Client: Which surface of the target does this nanobody cover? The target is glutaredoxin from Candidatus Defluviicoccus seviourii.

Target sequence: MATVEIYASPYCGYCHRAKRLLQDRNIPFEEIDVVMDPKRRQEMVQRAGGAQTVPQIFINGRHIGGSDQLAELDRAGQLQALLDAPENAAGADPA

Starting nanobody: QVQLQESGGGLVQPGGSLRLSCAASGTDSYLFHMGWYRQAPGKERELVASIFSGGSAYYAESVEGRFTISRDNVKNTLYLQMNSLKPEDTAMYYCRDLLYGSWGQGTQVTVSS

Backbone model:
């Protein structure tokens, strides 16, 4: 089962667009509300390599970016492969 | 399976400039999200800058205003223009495919008087 996480705000149009795209493709996701929880906003920024805007989307631990980046991956036919990929457990550090 | 090869490192005086390149090759090279990392001796590897295929870019605060990440989607090449270099920028610089996690071999940048 794929892990899809979206950091979002309830007042964010791009967040609604990203969620709609996932819903239209019947992709389950966990929504993480960054307005109600400042620790989750810090978590988002760290996981997203410093990006501070919502939405930020992760599929199996891989940082996808925001609404525009999700739509690009969808148009490129890459979403299913990412959903099927193994969980990205190693933020791989070269030896 | 993308292969990444960095070049353009070297020795430069403080205040100088360098341009790093990262050539990507492979039969299925879809370069969605690319970045530059650096690692100084005794420190953790840190993200310096990243860029999405559509051009949206991020910079670490320590390099913002001095470094510019860019990409050439025709040549499948990622660049890092480094201006106003400081001794604290001395590190091994690595190119990474942030979507799939592939790393390059690194190129050394040394800023010394």
């Amino acid at each position: 089962m794929a892990t899809v996480e979206i950091y979002a705000s309830p007042y964010c149009g791009y967040c609604h667009r990203a969620k709609r795209l996932l819903q239209d493709r019947n992709i389950p996701f966990e929504e993480i509300d960054v307005v109600m929880d400042p620790k989750r906003r810090q978590e988002m920024v760290q996981r997203a390599g410093g990006a501070q805007t919502v939405p930020q989307i992760f599929i199996n631990g891989r940082h996808i970016g925001g609404s525009d980046q999700l739509a690009e991956l969808d148009r490129a036919g890459q979403l299913q492969a990412l959903l099927d990929a193994p969980e990205n457990a190693a933020g791989a550090d070269p030896a | 399976q993308v292969q990444l090869q960095e070049s353009g490192g070297g020795l430069v005086q403080p205040g100088g400039s360098l341009r790093l390149s990262c050539a990507a090759s492979g039969t299925d090279s879809y370069l969605f999200h690319m970045g530059w990392y650096r690692q100084a001796p005794g420190k953790e590897r840190e993200l310096v800058a990243s860029i999405f295929s559509g051009g949206s870019a991020y910079y670490a605060e320590s390099v913002e205003g001095r470094f510019t990440i860019s990409r050439d989607n025709v040549k499948n090449t990622l660049y890092l223009q480094m201006n106003s270099l400081k001794p604290e920028d001395t590190a091994m610089y690595y190119c990474r495919d942030l979507l799939y996690g592939s790393w390059g071999q690194g190129t050394q940048v040394t800023v010394s008087s």

Consultant: It covers a strand, the neighbouring helices and part of the C-terminal tail. The target's I64, L73 and L82 offer hydrophobic surface, bordered by its polar R62, Q69, E72 and Q78. Every structure and outcome here is a computed prediction, with no assay behind it. Numbering runs sequentially along each chain, without an antibody scheme. Replacements are always in the binder, and each round is compared with the baseline, the best design so far.

Client: Round one is F to W at position 32 with S to H at position 53. What happens?

Consultant: F32, in CDR1, rests against the target's I64, Q69, E72 and L73, while S53, in CDR2, hydrogen-bonds to that E72. The pair comes out behind in the prediction. No reliable pose emerges. Both side chains grow, so crowding is plausible, but either could be responsible.

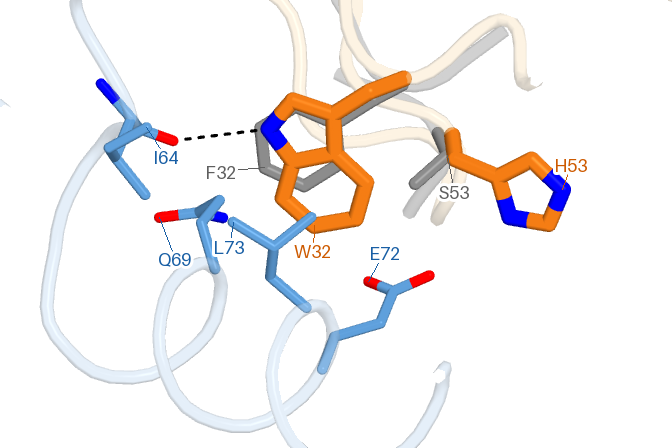
F to W at position 32 and S to H at position 53 near the target's I64, Q69, E72 and L73, with old side chains gray, new ones orange and target residues blue. Here and below, any dashes link polar atoms that lie close in one sampled model; the text follows the consensus of the predictions, so the two can differ.

Client: What about S to D at position 53 alone?

Consultant: This replaces the hydroxyl that bonds to the target's E72. Predicted affinity is far lower, and the binder's placement is uncertain. Aspartate probably swaps a hydrogen-bond donor for a negative charge that repels the glutamate.

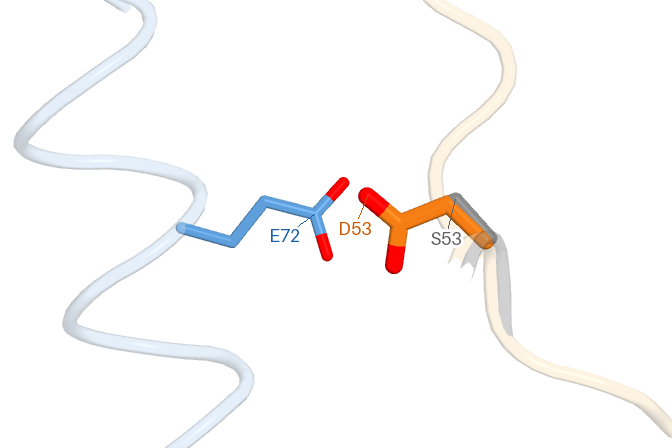
S to D at position 53, laid onto the earlier design's pose, by the target's E72.

Client: And F to A at position 52?

Consultant: F52, in CDR2, lies against the target's I64, G65 and Q69. The replacement is expected to hurt badly. There is no dependable pose, but a methyl group presumably leaves bare much of what the ring covers.

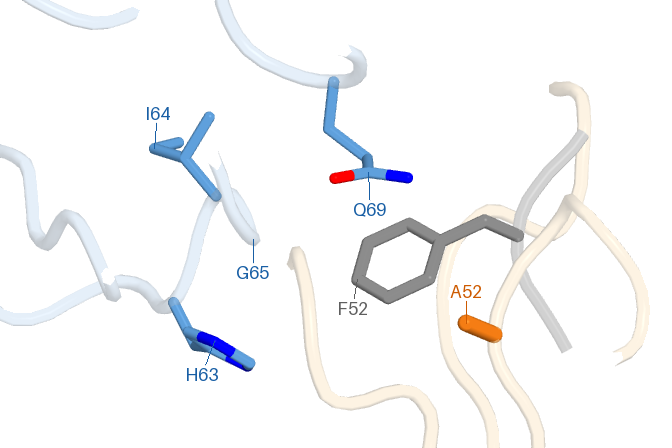
F to A at position 52, with the target's H63, I64, G65 and Q69.

Client: How does F to Y at position 32 fare?

Consultant: The original ring touches the target's I64, Q69, E72 and L73. This variant is expected to be a much weaker binder, and it has no clear pose. Tyrosine adds only a hydroxyl, suggesting that this partly hydrophobic spot has little tolerance for a longer, polar tip.

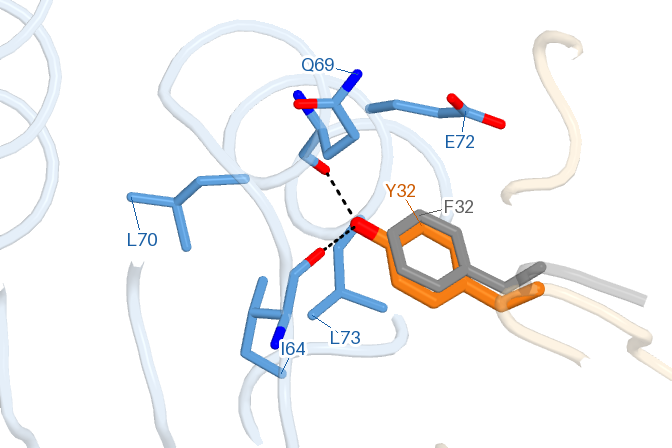
F to Y at position 32, with the target's I64, Q69, L70, E72 and L73.

Client: Suppose F to Y at position 32 comes with Y to S at position 30?

Consultant: Alongside F32 in CDR1, Y30 hydrogen-bonds to the target's E72 and leans on its L73, A76 and Q78. The combination falls far behind in the prediction, with no trustworthy pose. Y32 alone already does poorly, so the serine's share is unknown.

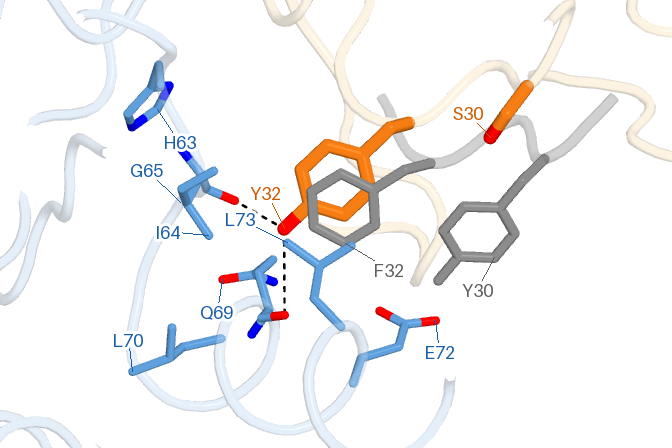
F to Y at position 32 and Y to S at position 30, with target residues including I64, Q69, E72 and L73.

Client: What does Y to D at position 30 do by itself?

Consultant: It removes the tyrosine reaching the target's E72, L73, A76 and Q78. Predicted affinity is much lower. The pose is unresolved, but aspartate likely loses the ring's packing while bringing a like charge near that E72.

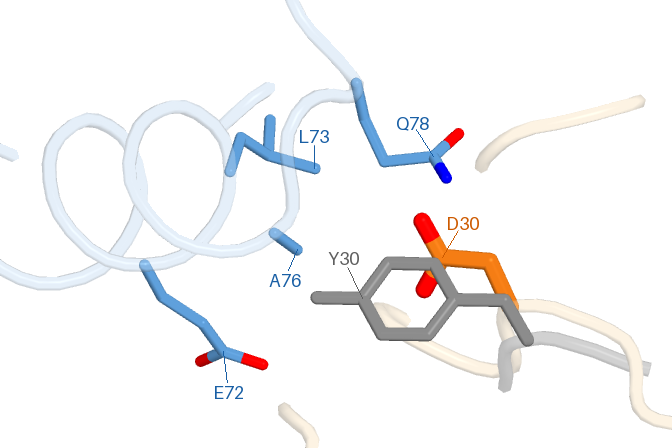
Y to D at position 30, laid onto the earlier design's pose, with the target's E72, L73, A76 and Q78.

Client: And F to I at position 52?

Consultant: Here the ring over the target's I64, G65 and Q69 becomes a branched aliphatic group. That is expected to hurt a great deal, and no convincing pose appears. Taken with the alanine, it suggests that hydrophobicity is not enough and that a flat ring fits this surface better.

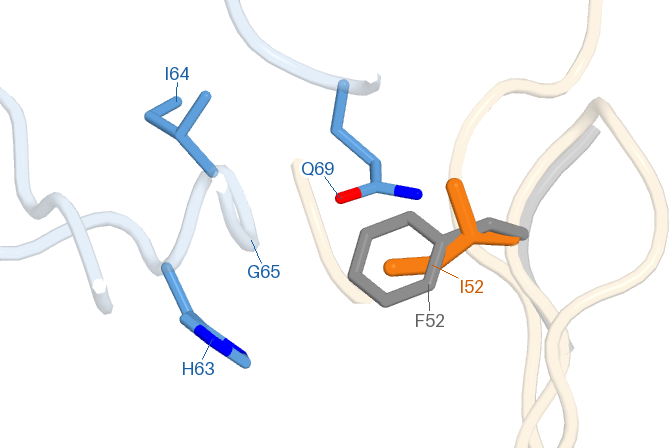
F to I at position 52, laid onto the earlier design's pose, with the target's H63, I64, G65 and Q69.

Client: How about Y to W at position 100?

Consultant: Y100, in CDR3, hydrogen-bonds to the target's Q78. The variant comes out ahead in the prediction and becomes the baseline. W100 gives up that bond and settles against the target's R62, A81, L82 and A85. The broader ring probably buries enough nonpolar surface to outweigh the loss.

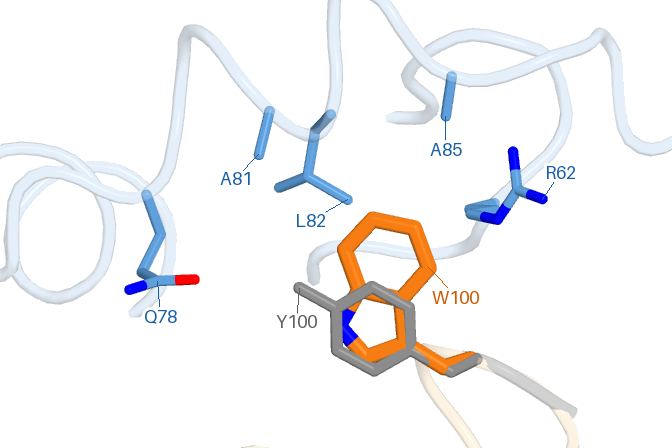
Y to W at position 100, with the target's R62, Q78, A81, L82 and A85.

Client: With W100 carried forward, what does D to S at position 28 do?

Consultant: D28, in CDR1, has no lasting contact with the target. Predicted affinity is about the same, so the baseline keeps D28. Serine makes no stable contact either, which probably explains why removing the charge matters so little.

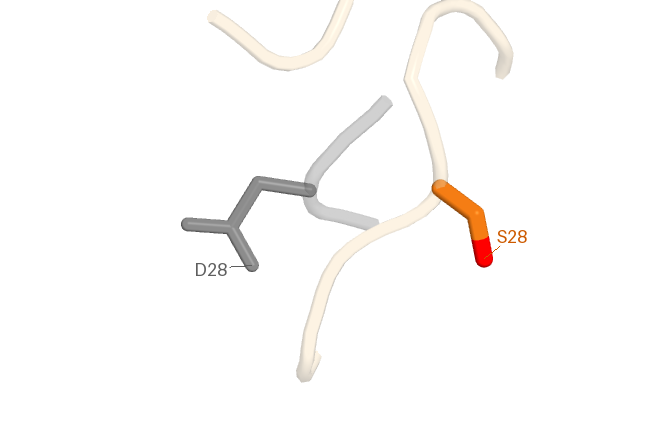
D to S at position 28, with the old binder laid onto the new pose and no target residue close enough to draw.

Client: What about Y to L at position 30 with L to F at position 99?

Consultant: In this baseline, Y30 bonds to the target's E72 and touches its A76 and Q78, while L99, in CDR3, meets the target's L82. A much weaker binder is expected, and the pose is unreliable. Leucine cannot supply the tyrosine's hydrogen bond, and phenylalanine may crowd its site, but their effects cannot be separated.

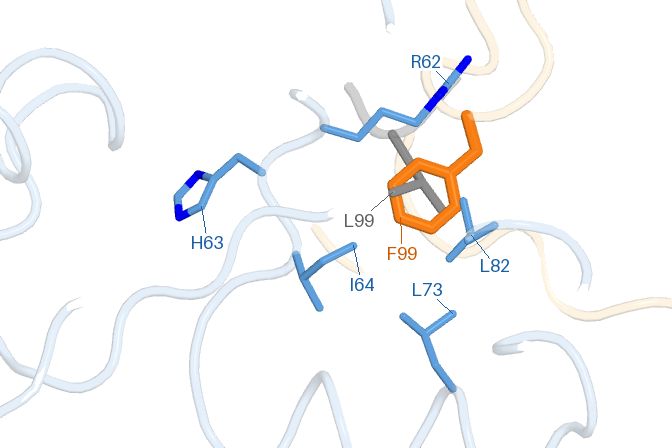
L to F at position 99, with the target's R62, H63, I64, L73 and L82.

Client: And S to G at position 53 with S to D at position 56?

Consultant: S53 bonds to the target's E72, while S56, also in CDR2, only grazes the target's Q69. Together the replacements come out far behind in the prediction. G53 hardly reaches that E72, although D56 gains a hydrogen bond to that Q69. Perhaps the new bond cannot repay the lost one, though glycine's flexibility or the added charge could also contribute.

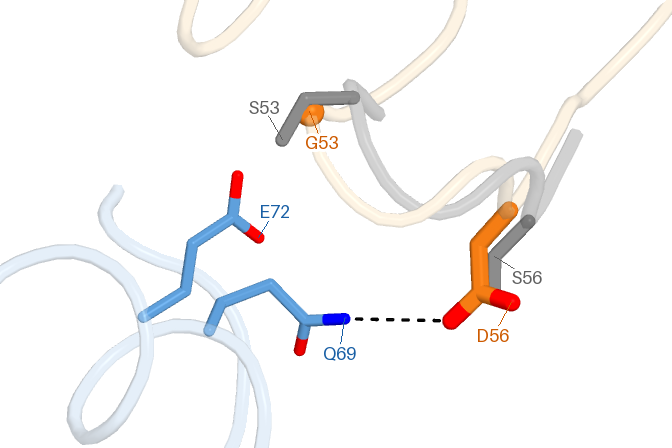
S to G at position 53 and S to D at position 56, with the target's Q69 and E72.

Client: What does F to Y at position 32 do now that W100 is present?

Consultant: F32 still sits against the target's I64, Q69, E72 and L73. Predicted affinity is far lower. This time there is a pose: Y32 hydrogen-bonds to the backbone of the target's I64 and Q69 and packs against its Q69, E72 and L73. The binder's framework residues L47 and W103 also gain contact with the target's G49 and D93, respectively. These gains do not explain the result, though burying the hydroxyl may cost more than its bonds return.

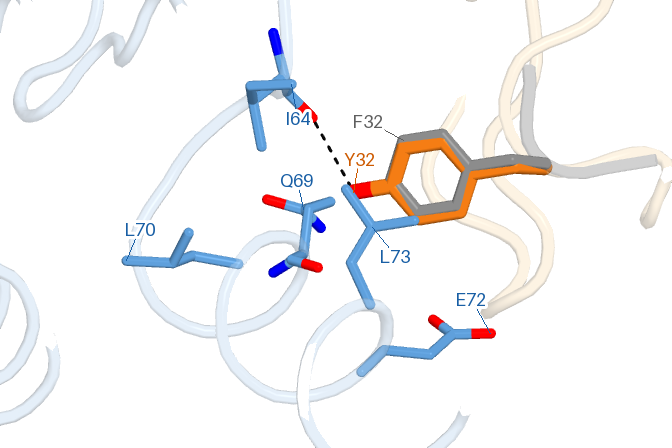
F to Y at position 32, with the target's I64, Q69, L70, E72 and L73.

Client: And Y to S at position 30 plus F to Y at position 32, on this baseline?

Consultant: The original rings together span the target's I64, Q69, E72, L73, A76 and Q78. The pair is expected to hurt severely, and the binder finds no settled placement. W100 apparently cannot compensate, and again Y32 alone could account for the drop.

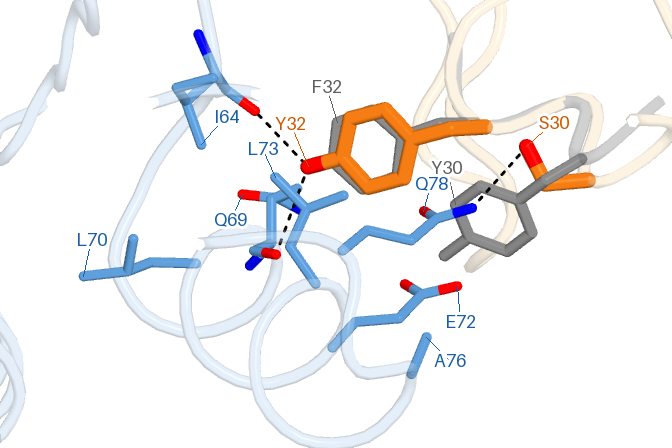
F to Y at position 32 and Y to S at position 30, with target residues including I64, E72, L73 and Q78.

Client: How does F to S at position 32 fare with F to L at position 52?

Consultant: Both phenylalanines touch the target's I64 and Q69, with F32 also reaching its E72 and L73, and F52 its G65. The variant is expected to be a far weaker binder. No firm pose results. Removing both rings likely strips too much cover from this patch.

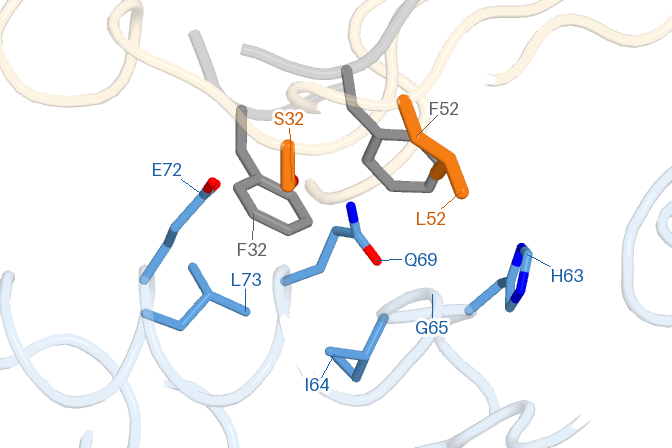
F to S at position 32 and F to L at position 52, with target residues including I64, G65, Q69 and L73.

Client: And F to L at position 32 with F to Y at position 52?

Consultant: These are the same rings that share the target's I64 and Q69. Predicted affinity is higher, and both replacements join W100 in the baseline. L32 keeps the target's I64, Q69 and L73 but leaves its E72, which the binder's Y30 now packs against. Y52 rests on the target's Q69 alone. Leucine may preserve the hydrophobic fit while making room for Y30, and tyrosine retains a flat ring. Neither is tried alone, so the credit belongs to the pair.

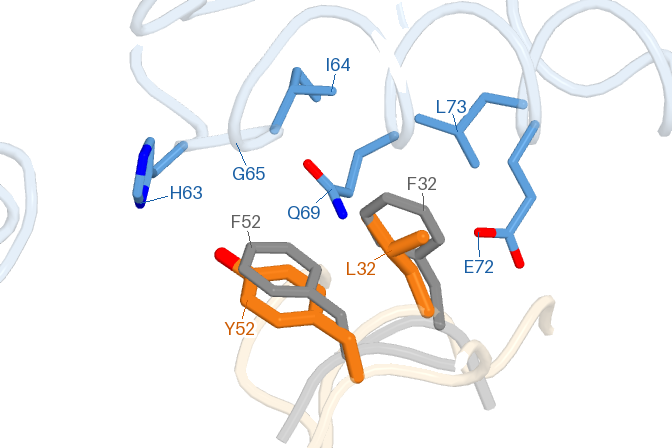
F to L at position 32 and F to Y at position 52, with target residues including I64, Q69, E72 and L73.

Client: From there, what about L to Y at position 32 with S to R at position 53?

Consultant: L32 touches the target's I64, Q69 and L73, and S53 bonds to its E72. The prediction puts this variant far behind. Y32 bonds to the backbone of the target's Q69 and packs against that residue and L73, but loses I64. R53 makes no lasting contact, despite a charge that could pair with the target's E72, and the binder's Y30 stops packing on that glutamate. Both replacements may disturb a close fit.

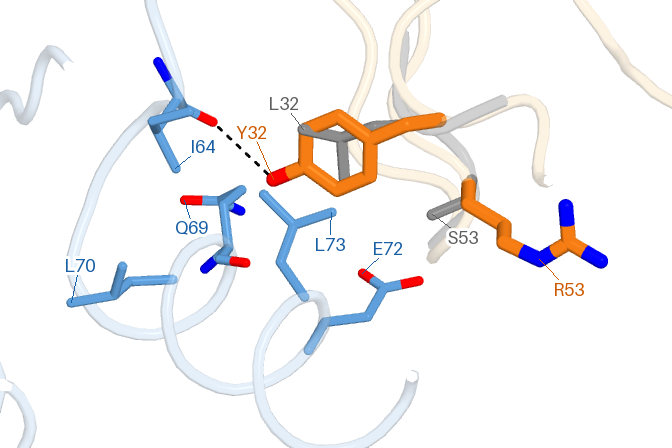
L to Y at position 32 and S to R at position 53, with the target's I64, Q69, L70, E72 and L73.

Client: What does Y to D at position 30 do on this baseline?

Consultant: Y30 now both bonds to and packs against the target's E72, and touches its L73, A76 and Q78. The replacement is expected to hurt greatly, with no credible pose. Lost packing and charge repulsion remain the likely causes.

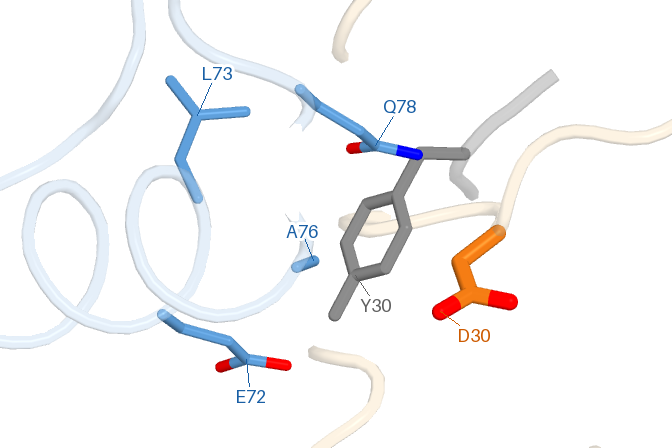
Y to D at position 30, with the target's E72, L73, A76 and Q78.

Client: And Y to P at position 30 with S to Y at position 53?

Consultant: Both original residues hydrogen-bond to the target's E72, and Y30 extends across its L73, A76 and Q78. Predicted affinity is much lower. P30 touches the target's A76 and bonds through its own backbone to the target's Q78, while Y53 only brushes E72. The binder's L32 also shifts from the target's I64 and Q69 to its Q78. Losing the bonds to the glutamate may let the binder slip out of position.

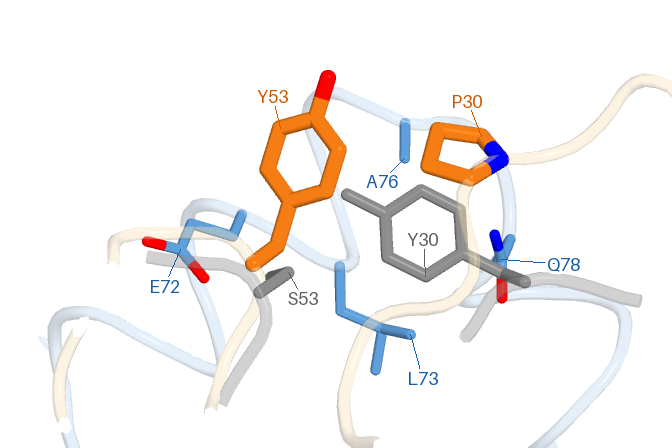
Y to P at position 30 and S to Y at position 53, with the target's E72, L73, A76 and Q78.

Client: What about Y to R at position 52 with L to Y at position 99?

Consultant: Y52 rests on the target's Q69, and L99 on its L82. This is expected to be a much weaker binder, and its pose is indeterminate. Arginine trades a ring for a flexible, charged chain, while tyrosine adds bulk and polarity beside a leucine. Either could be the cause.

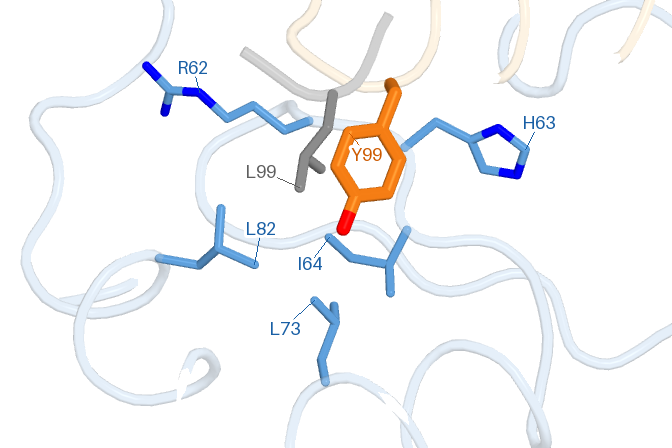
L to Y at position 99, with the target's R62, H63, I64, L73 and L82.

Client: Which design is best overall?

Consultant: The one carrying F to L at position 32, F to Y at position 52 and Y to W at position 100. It comes out far ahead of the start in the prediction, with a confidently modelled interface.

Final nanobody: QVQLQESGGGLVQPGGSLRLSCAASGTDSYLLHMGWYRQAPGKERELVASIYSGGSAYYAESVEGRFTISRDNVKNTLYLQMNSLKPEDTAMYYCRDLLWGSWGQGTQVTVSS

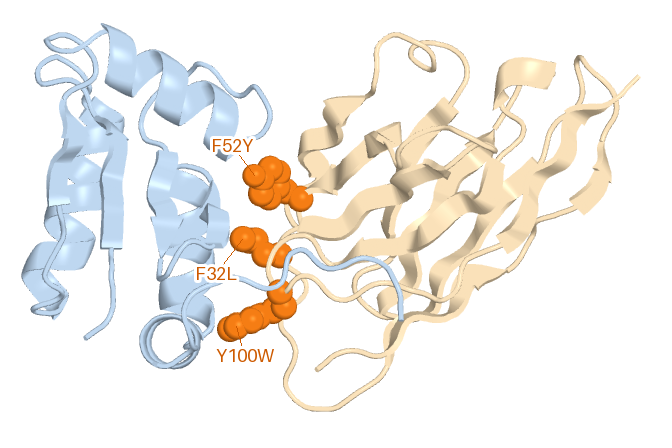
The whole final complex, with the target pale blue, the binder pale orange and the side chains that differ from the start as orange spheres.

Client: So what does this target want from a binder?

Consultant: The predictions favor hydrogen-bond donors around the target's E72, supplied by the binder's Y30 and small S53, with Y30 also covering the target's L73, A76 and Q78. They favor a nonpolar side chain at position 32 against the target's I64 and L73, and an aromatic ring at position 52 by its Q69, with leucine and tyrosine the best pairing tried. In CDR3, they favor the broad W100 against the target's R62, L82 and A85. L99 beside that L82 is worth keeping, though it is only ever replaced alongside another residue. The framework's R45 and W103 touch the target's P94, but their importance is untested.

The predictions argue against aspartate at positions 30 and 53, tyrosine at position 32, and alanine or isoleucine at position 52. They also caution against adding hydrogen bonds for their own sake, since on this surface a well-fitting nonpolar side chain can be expected to help more.